Mutating a nanobody against the mitomycin resistance protein

A tryptophan, followed directly by a second, lies in a helix toward the C-terminal end of the bacterial mitomycin resistance protein, the target of this exercise. The binder was a nanobody of 125 residues. All structures and all shifts in binding were computed, and none was checked by experiment.

Target sequence: MAESTRRLGDLISIGPAMLRDFELLRIRSVVQLARQNPERMYSTLNRLTGKRQDPCVLDTFCAAVAQAKNPRLPAEQCAWWYWSKKRKTGKK

Starting nanobody: QVQLVESGGGSVQAGGSLRLSCAASGSTSSIHGFGWFRQAPGKEREGVAALMREGDITYYANSVKGRFTVSLDNAKNTVYLQMNSLKPEDTALYYCAADRARWGGSLSAYFYDYWGQGTQVTVSA

Folding the sequences together gives this model.
Amino acid sequence: MAESTRRLGDLISIGPAMLRDFELLRIRSVVQLARQNPERMYSTLNRLTGKRQDPCVLDTFCAAVAQAKNPRLPAEQCAWWYWSKKRKTGKK
Amino acid sequence: QVQLVESGGGSVQAGGSLRLSCAASGSTSSIHGFGWFRQAPGKEREGVAALMREGDITYYANSVKGRFTVSLDNAKNTVYLQMNSLKPEDTALYYCAADRARWGGSLSAYFYDYWGQGTQVTVSA
């Protein structure tokens, strides 16, 4: 039941601040989130708020989208720091 | 319903050490991460150290790596910041913050829902 009817707030790494940003981005469901591109979400949020967000916000968007696409995502990949490490090492 | 109270601030000469404490009370079982932040006069608040309860993972700002250590005493719901080799540029009001996102938290203030009143650290040359 939880896997098929997940709310955005049920996702790991997603708290009140991220839920507010999903509202700004007009993302209202896990199904919608699964179709999103995390980098586009990040750039759109920066544009809407007029402020360059901390890169950890992008990492959290990556974790969120991955969970939305795969209800059985390995726990390691649900953590924003997995994506942070991947981003930093991919730049080298 | 989470309250955070910092203590342990004070004045110290460069090269000295201080240990900050942050006691959490209230609905503390919902807290998944802690952060230490600081704000010097005329500067923006910056993340200093963060600790994620899940996996006992820690993060540090580059300016404090090797000098500061964050730790958590789960039995007392108290997070600590051990500050060694203090420099005048470490002078700031230090805040404790708590994050309710499961596996959330970071050096970014954006993620934190609860904040303490702050404790002053002054490092003289």

Residues are numbered sequentially along each chain, without an antibody numbering scheme. Every mutation was in the nanobody, in one of its binding loops (CDR1, CDR2 or CDR3), and each trial was built on and compared with the current lead, the best design up to that point. The first lead was the starting nanobody, which could not be placed reliably on the target.

Trial 1. I57Y+Y59W+F111H exchanged two side chains in CDR2 for larger aromatics and one in CDR3 for a more polar ring. None of the old residues had a known partner. For this variant, we'd expect binding on par with the current lead's. Its position remained uncertain, leaving no contacts to interpret, and the mutations were dropped.

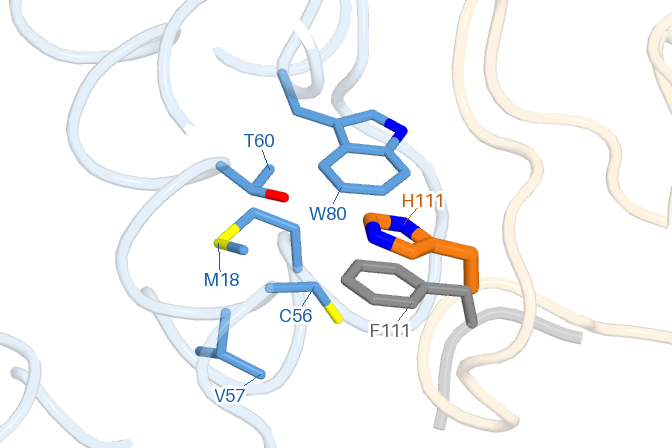
Close-up of F111H with target Met18, Cys56, Val57, Thr60 and Trp80, showing the old side chain in gray, the new one in orange and target residues in blue. Each close-up shows one of several predicted models, with close polar atoms joined by dashes; the text follows the consensus of the predictions, so the two can differ.

Trial 2. Y110P+D113E replaced a CDR3 tyrosine with proline and lengthened a nearby acid, both without established contacts. The complex was predicted to bind less tightly than the current lead's. Proline removes an aromatic ring and restricts the backbone, but with no dependable model the cause stayed open. Neither mutation was kept.

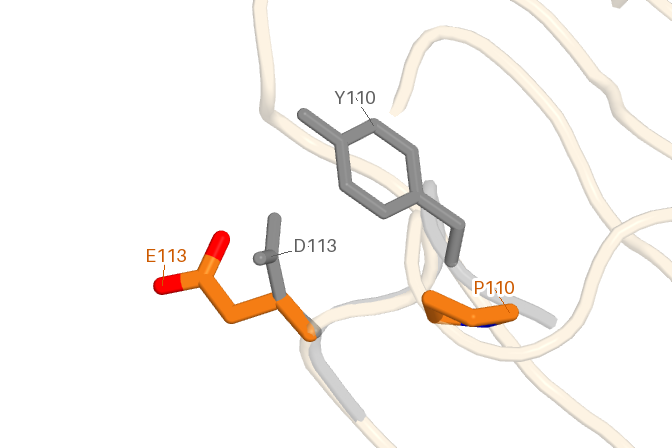
Close-up of Y110P+D113E, with the old binder laid onto the new pose and no target residue near enough to draw.

Trial 3. M52I+R102K put a branched hydrophobic side chain in CDR2 and a smaller positive one in CDR3, again where no partners were known. Following these mutations, the target was predicted to be bound far better, and the variant became the current lead. A defined interface emerged: Ile52 lay against target Trp80 and Trp81, while Lys102 touched target Ile12 and formed a backbone-to-backbone hydrogen bond with target Ser13. Isoleucine suits the flat, nonpolar faces of tryptophans, and lysine may have let the loop settle, but their contributions could not be separated.

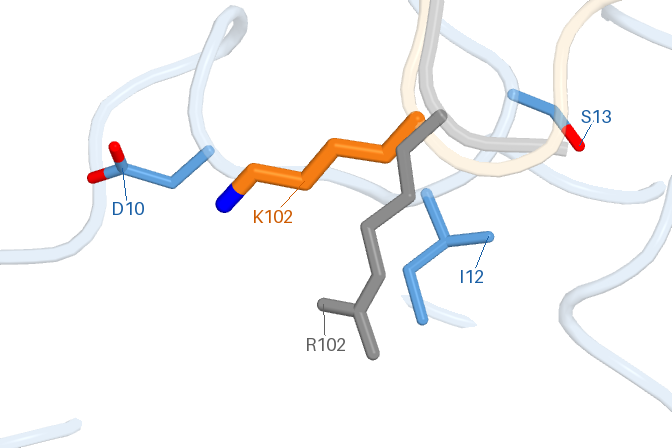
Close-up of R102K with target Asp10, Ile12 and Ser13.

Trial 4. R100K+S106V altered two CDR3 residues, Arg100, which rested against target Pro16, and Ser106, which met target Trp80. We'd expect this variant to bind far more weakly than the current lead. It no longer had a reliable placement and was discarded. Branched valine may have crowded the tryptophan, although the lysine could also have been responsible.

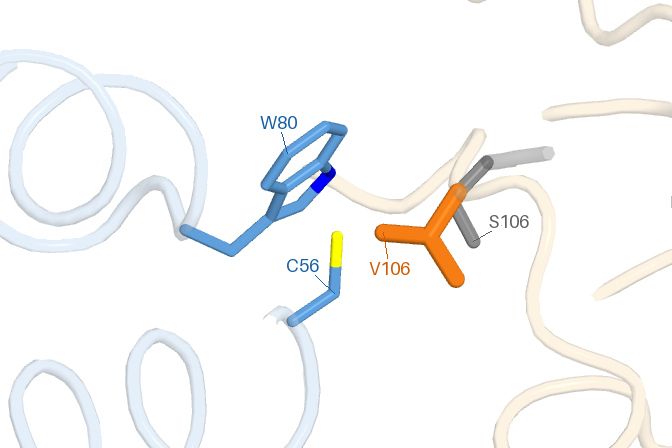
Close-up of S106V with target Cys56 and Trp80.

Trial 5. G55V+D56G+R100L changed two CDR2 residues that had no consistent contact with the target, along with the CDR3 arginine beside target Pro16. The modelled complex bound more tightly than the current lead's, so all three mutations were carried forward. Val55 reached target Trp81, Leu100 kept the contact with Pro16, and Gly56 stayed out of the interface. Nonpolar side chains plausibly suited both rings, and glycine may have eased the turn, but no mutation was tested alone.

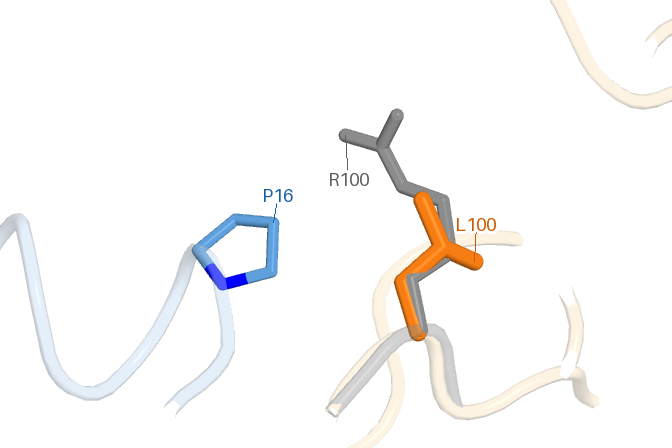
Close-up of R100L with target Pro16.

Trial 6. Y110W enlarged a CDR3 residue that lay among target Ala17, Met18, Asp21 and Val57 and hydrogen-bonded to Asp21. With this mutation, the target was expected to be bound far worse than by the current lead. The model lost its defined binding position, and tyrosine stayed. The wider, rigid indole probably fitted poorly and could not present a hydrogen-bond donor where the hydroxyl had been.

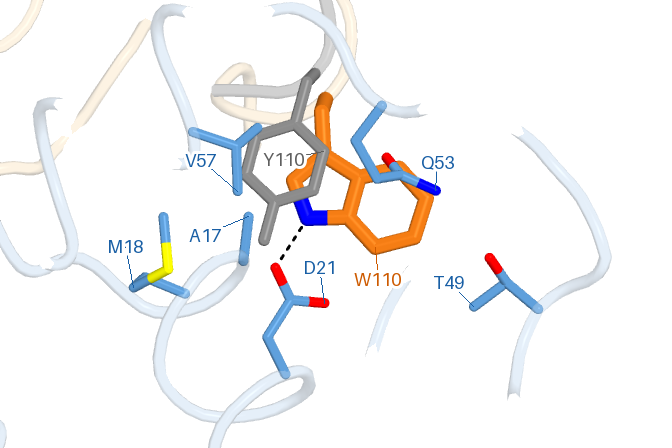
Close-up of Y110W with target Ala17, Met18, Asp21, Thr49, Gln53 and Val57.

Trial 7. I52M+D113W restored methionine in CDR2, where Ile52 now touched target Trp81, and replaced the CDR3 aspartate next to target Pro16. Here we'd expect binding about equal to the current lead's. Met52 met both target tryptophans and Trp113 covered target Pro16 and Ala17, but the nanobody's Val55 lost Trp81. Gains and losses may have cancelled, and the lead was unchanged.

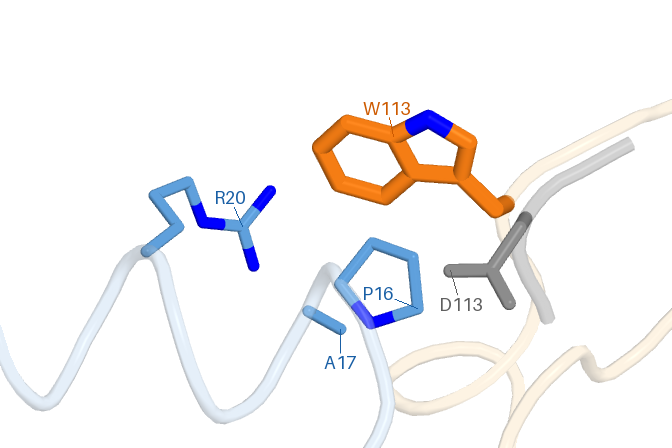
Close-up of D113W with target Pro16, Ala17 and Arg20.

Trial 8. F111V shrank the CDR3 phenylalanine that nestled against target Cys56, Val57 and Thr60. The complex was computed to bind far less tightly than the current lead's, and the mutation was rejected. Val111 only grazed target Ala17 and Cys56, and the nanobody's Leu100 came away from target Pro16. Valine was apparently too short to fill the space left by the ring, with effects elsewhere in the loop.

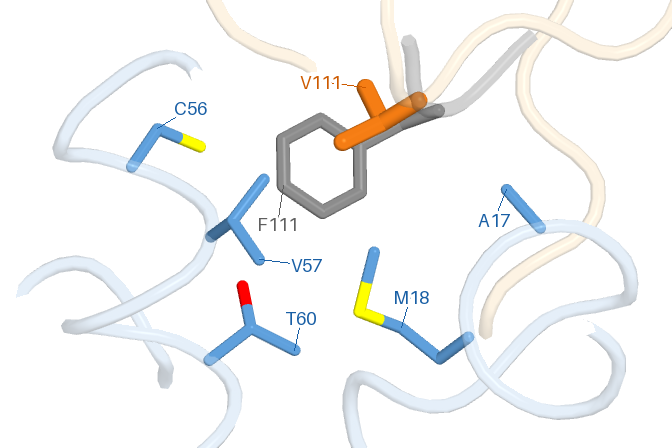
Close-up of F111V with target Ala17, Met18, Cys56, Val57 and Thr60.

Trial 9. G105Y+S106L added bulk at adjacent CDR3 positions, where Gly105 brushed target Trp80 and Ser106 sat against it. After these mutations, the target was predicted to be bound far worse. No trustworthy arrangement of the complex remained, and both were dropped. The loop may have lacked room beside Trp80, or may have needed the flexibility of glycine.

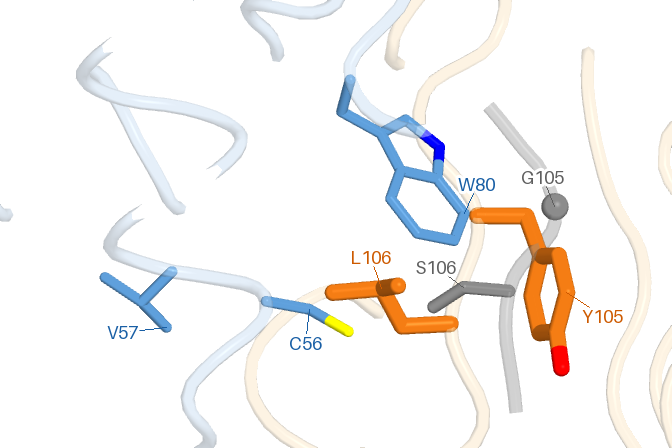
Close-up of G105Y+S106L with target Cys56, Val57 and Trp80.

Trial 10. A101G removed the methyl group of a CDR3 alanine in contact with target Ser13 and Ile14. For this variant, we'd expect binding far weaker than the current lead's. Its placement became uncertain, so alanine was retained. The methyl probably filled a small space against the target loop, and glycine may also have loosened the backbone next to the hydrogen bond made by the nanobody's Lys102.

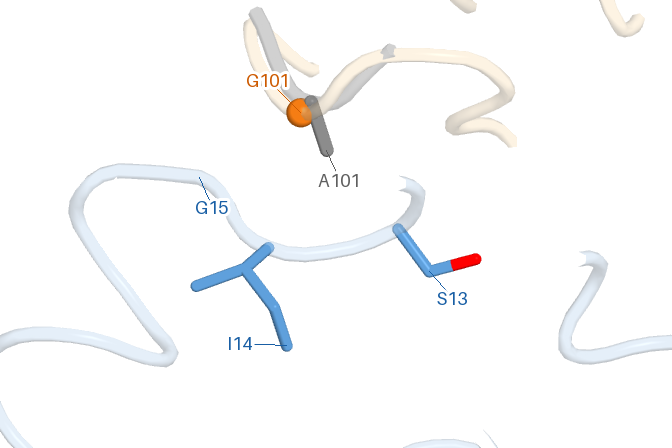
Close-up of A101G with target Ser13, Ile14 and Gly15.

Trial 11. F111I put a branched aliphatic side chain in place of the CDR3 ring that contacted target Cys56, Val57 and Thr60. The predicted complex bound far less tightly than the current lead's and was set aside. Ile111 merely skimmed target Ala17 and Met18, while the nanobody's Tyr110 traded target Ala17 for Gln53. As with valine, hydrophobicity seemed insufficient without the reach and flat shape of phenylalanine.

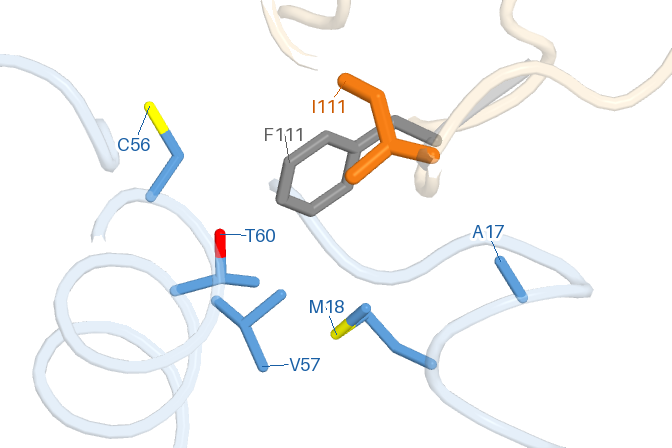
Close-up of F111I with target Ala17, Met18, Cys56, Val57 and Thr60.

Trial 12. H32G removed a CDR1 side chain that made no lasting contact with the target. Following this mutation, the target was predicted to be bound far better, and the variant became the current lead. Gly32 did not engage the target either, but the nanobody's Tyr110 gained target Gln53 and its Lys102 left target Ile12. These shifts do not explain so large an effect. Removing the histidine may have given CDR3 room to settle.

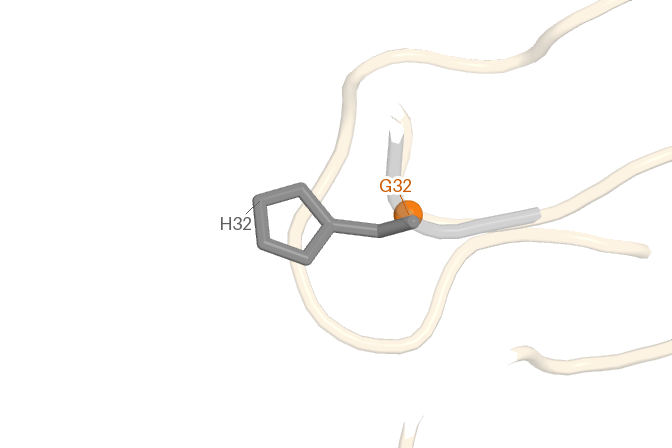
Close-up of H32G, with no target residue near enough to draw.

Trial 13. Y110R introduced a positive charge in CDR3, where tyrosine touched target Ala17, Met18, Gln53 and Val57 and hydrogen-bonded to target Asp21. We'd expect this variant to bind about as well as the current lead. Arg110 formed a salt bridge with Asp21, hydrogen-bonded to Gln53 and still met Val57, but the nanobody's Asp113 lost a salt bridge to target Arg20. Flexible arginine could apparently reach polar partners as tryptophan could not, offsetting the lost packing. With no net gain, tyrosine stayed.

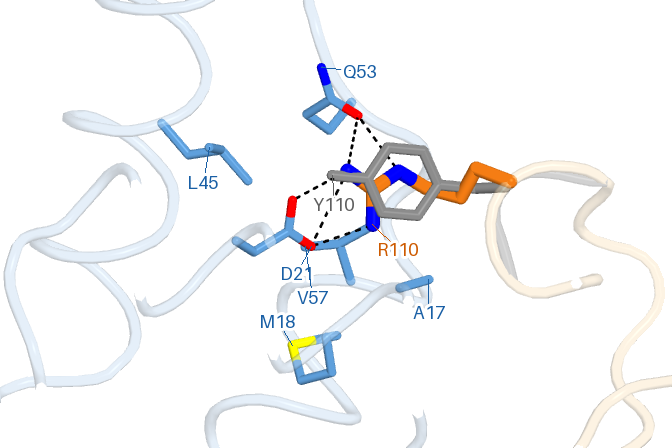
Close-up of Y110R with target Ala17, Met18, Asp21, Leu45, Gln53 and Val57.

Trial 14. S106K lengthened the small CDR3 residue beside target Trp80. The complex was expected to bind less tightly than the current lead's, and serine was kept. Lys106 still touched Trp80, but the nanobody's Tyr110 lost target Gln53, Phe111 lost target Thr60, and Asp113 lost its salt bridge to target Arg20. Accommodating the longer chain probably displaced the loop, consistent with the earlier trials that included valine or leucine here.

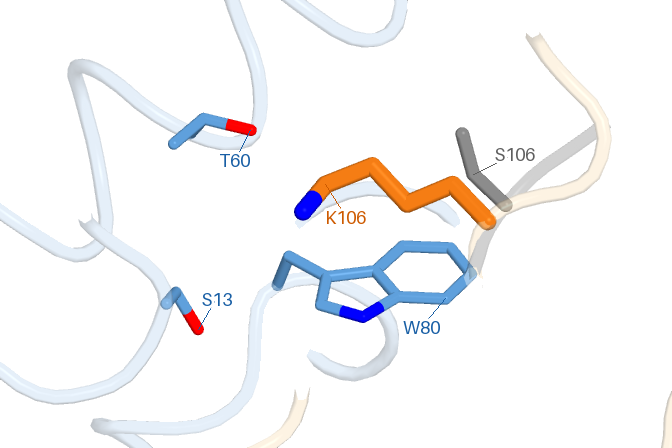
Close-up of S106K with target Ser13, Thr60 and Trp80.

Trial 15. A101Q+F111V enlarged the CDR3 alanine at target Ser13 and Ile14 and shortened the phenylalanine, which now contacted target Met18, Cys56, Val57 and Thr60. With this pair, the target was computed to be bound far worse than by the current lead. The variant could not be positioned with confidence and was discarded. F111V alone had already been very costly in an earlier lead, so the effect of glutamine remained unknown.

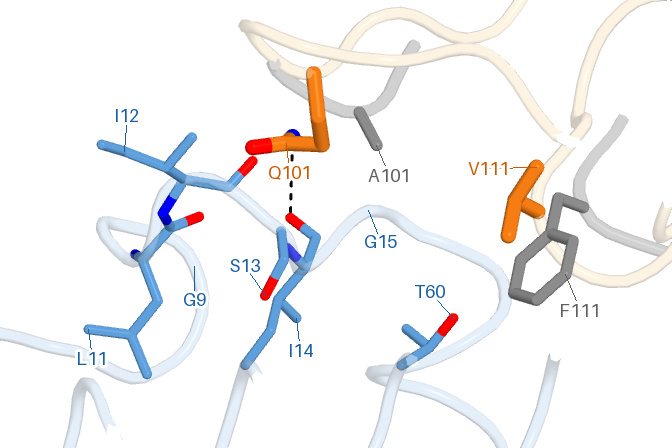
Close-up of A101Q+F111V with target residues including Ile12, Ser13, Ile14, Gly15 and Thr60.

Trial 16. S108Q extended a CDR3 serine that touched target Asp54. For this variant, we'd expect binding comparable to the current lead's. Gln108 hydrogen-bonded to Asp54 and reached target Cys56, while the nanobody's Tyr110 lost target Ala17 and Asp113 lost its salt bridge to target Arg20. The amide suited its acidic neighbor, but the losses seemed to cancel any benefit, and the mutation was not adopted.

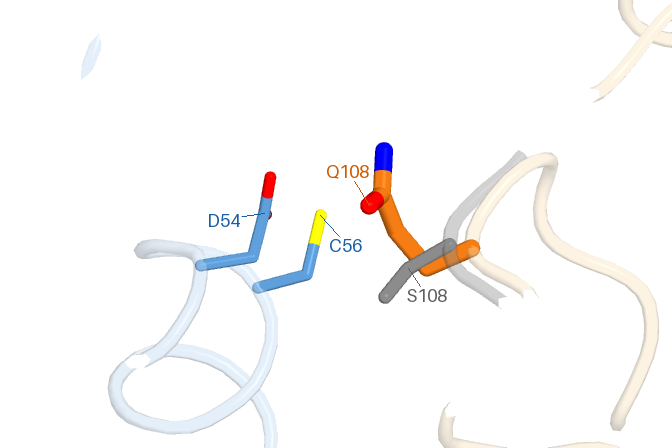
Close-up of S108Q with target Asp54 and Cys56.

Trial 17. I52Y+Y110D replaced the CDR2 isoleucine against target Trp80 and Trp81, and the CDR3 tyrosine that lay among target Ala17, Met18, Gln53 and Val57 and hydrogen-bonded to target Asp21. The complex was predicted to bind far less tightly than the current lead's. It had no dependable geometry, and neither mutation was kept. Asp110 would probably repel Asp21 and Tyr52 might crowd the tryptophans, but neither effect was isolated.

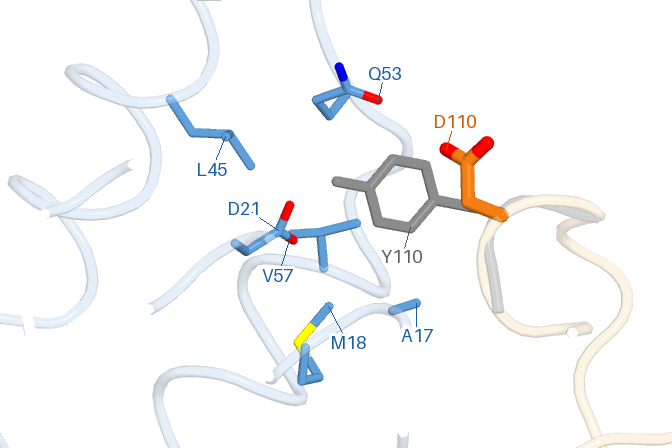
Close-up of Y110D, with the variant laid onto the earlier design's pose, beside target Ala17, Met18, Asp21, Leu45, Gln53 and Val57.

The best design overall came from trial 12 and carried H32G+M52I+G55V+D56G+R100L+R102K. It was predicted to bind far better than the starting nanobody, through a confidently modelled interface.

Final nanobody: QVQLVESGGGSVQAGGSLRLSCAASGSTSSIGGFGWFRQAPGKEREGVAALIREVGITYYANSVKGRFTVSLDNAKNTVYLQMNSLKPEDTALYYCAADLAKWGGSLSAYFYDYWGQGTQVTVSA

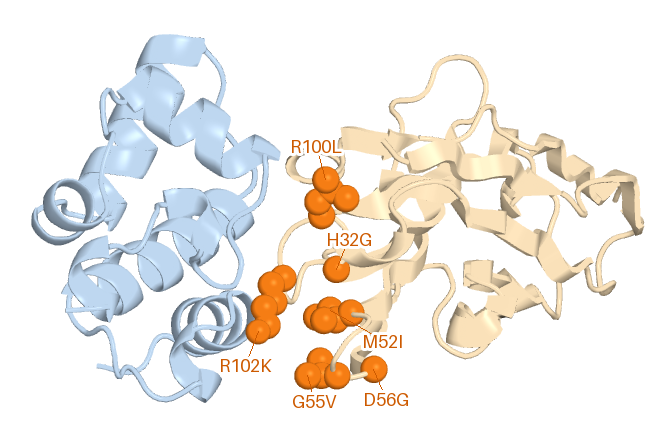
The whole final complex, with the target in pale blue, the nanobody in pale orange and side chains that differ from the start as orange spheres.

For this target, the predictions favored nonpolar cover over its paired tryptophans. The nanobody's Ile52, Val55 and Ile57 met target Trp81, while Ile52, Tyr59 and Ser106 met target Trp80. The nanobody's Trp103, which was never mutated, lay among target Ile12, Ala75, Ala79 and Trp81 and made a backbone hydrogen bond to Trp80.

Along the rest of CDR3, the predictions favored phenylalanine at 111 against target Met18, Cys56, Val57 and Thr60, and a long hydrogen-bond donor at 110, tyrosine or arginine, facing target Asp21. Alanine at 101 and the backbone of Lys102 fitted the target loop around Ser13. Leu100 and Asp113 met target Pro16, with Asp113 also pairing with target Arg20, although positions 113 and 108 both appeared to tolerate change. Away from the interface, glycine was strongly preferred to histidine at 32.

The predictions argued against valine or isoleucine at 111, tryptophan at 110, glycine at 101 and lysine at 106. Less certainly, because the mutations came in pairs, they also disfavored an acid at 110 and other bulky side chains at 105 and 106, where the nanobody's small residues sat close against target Trp80.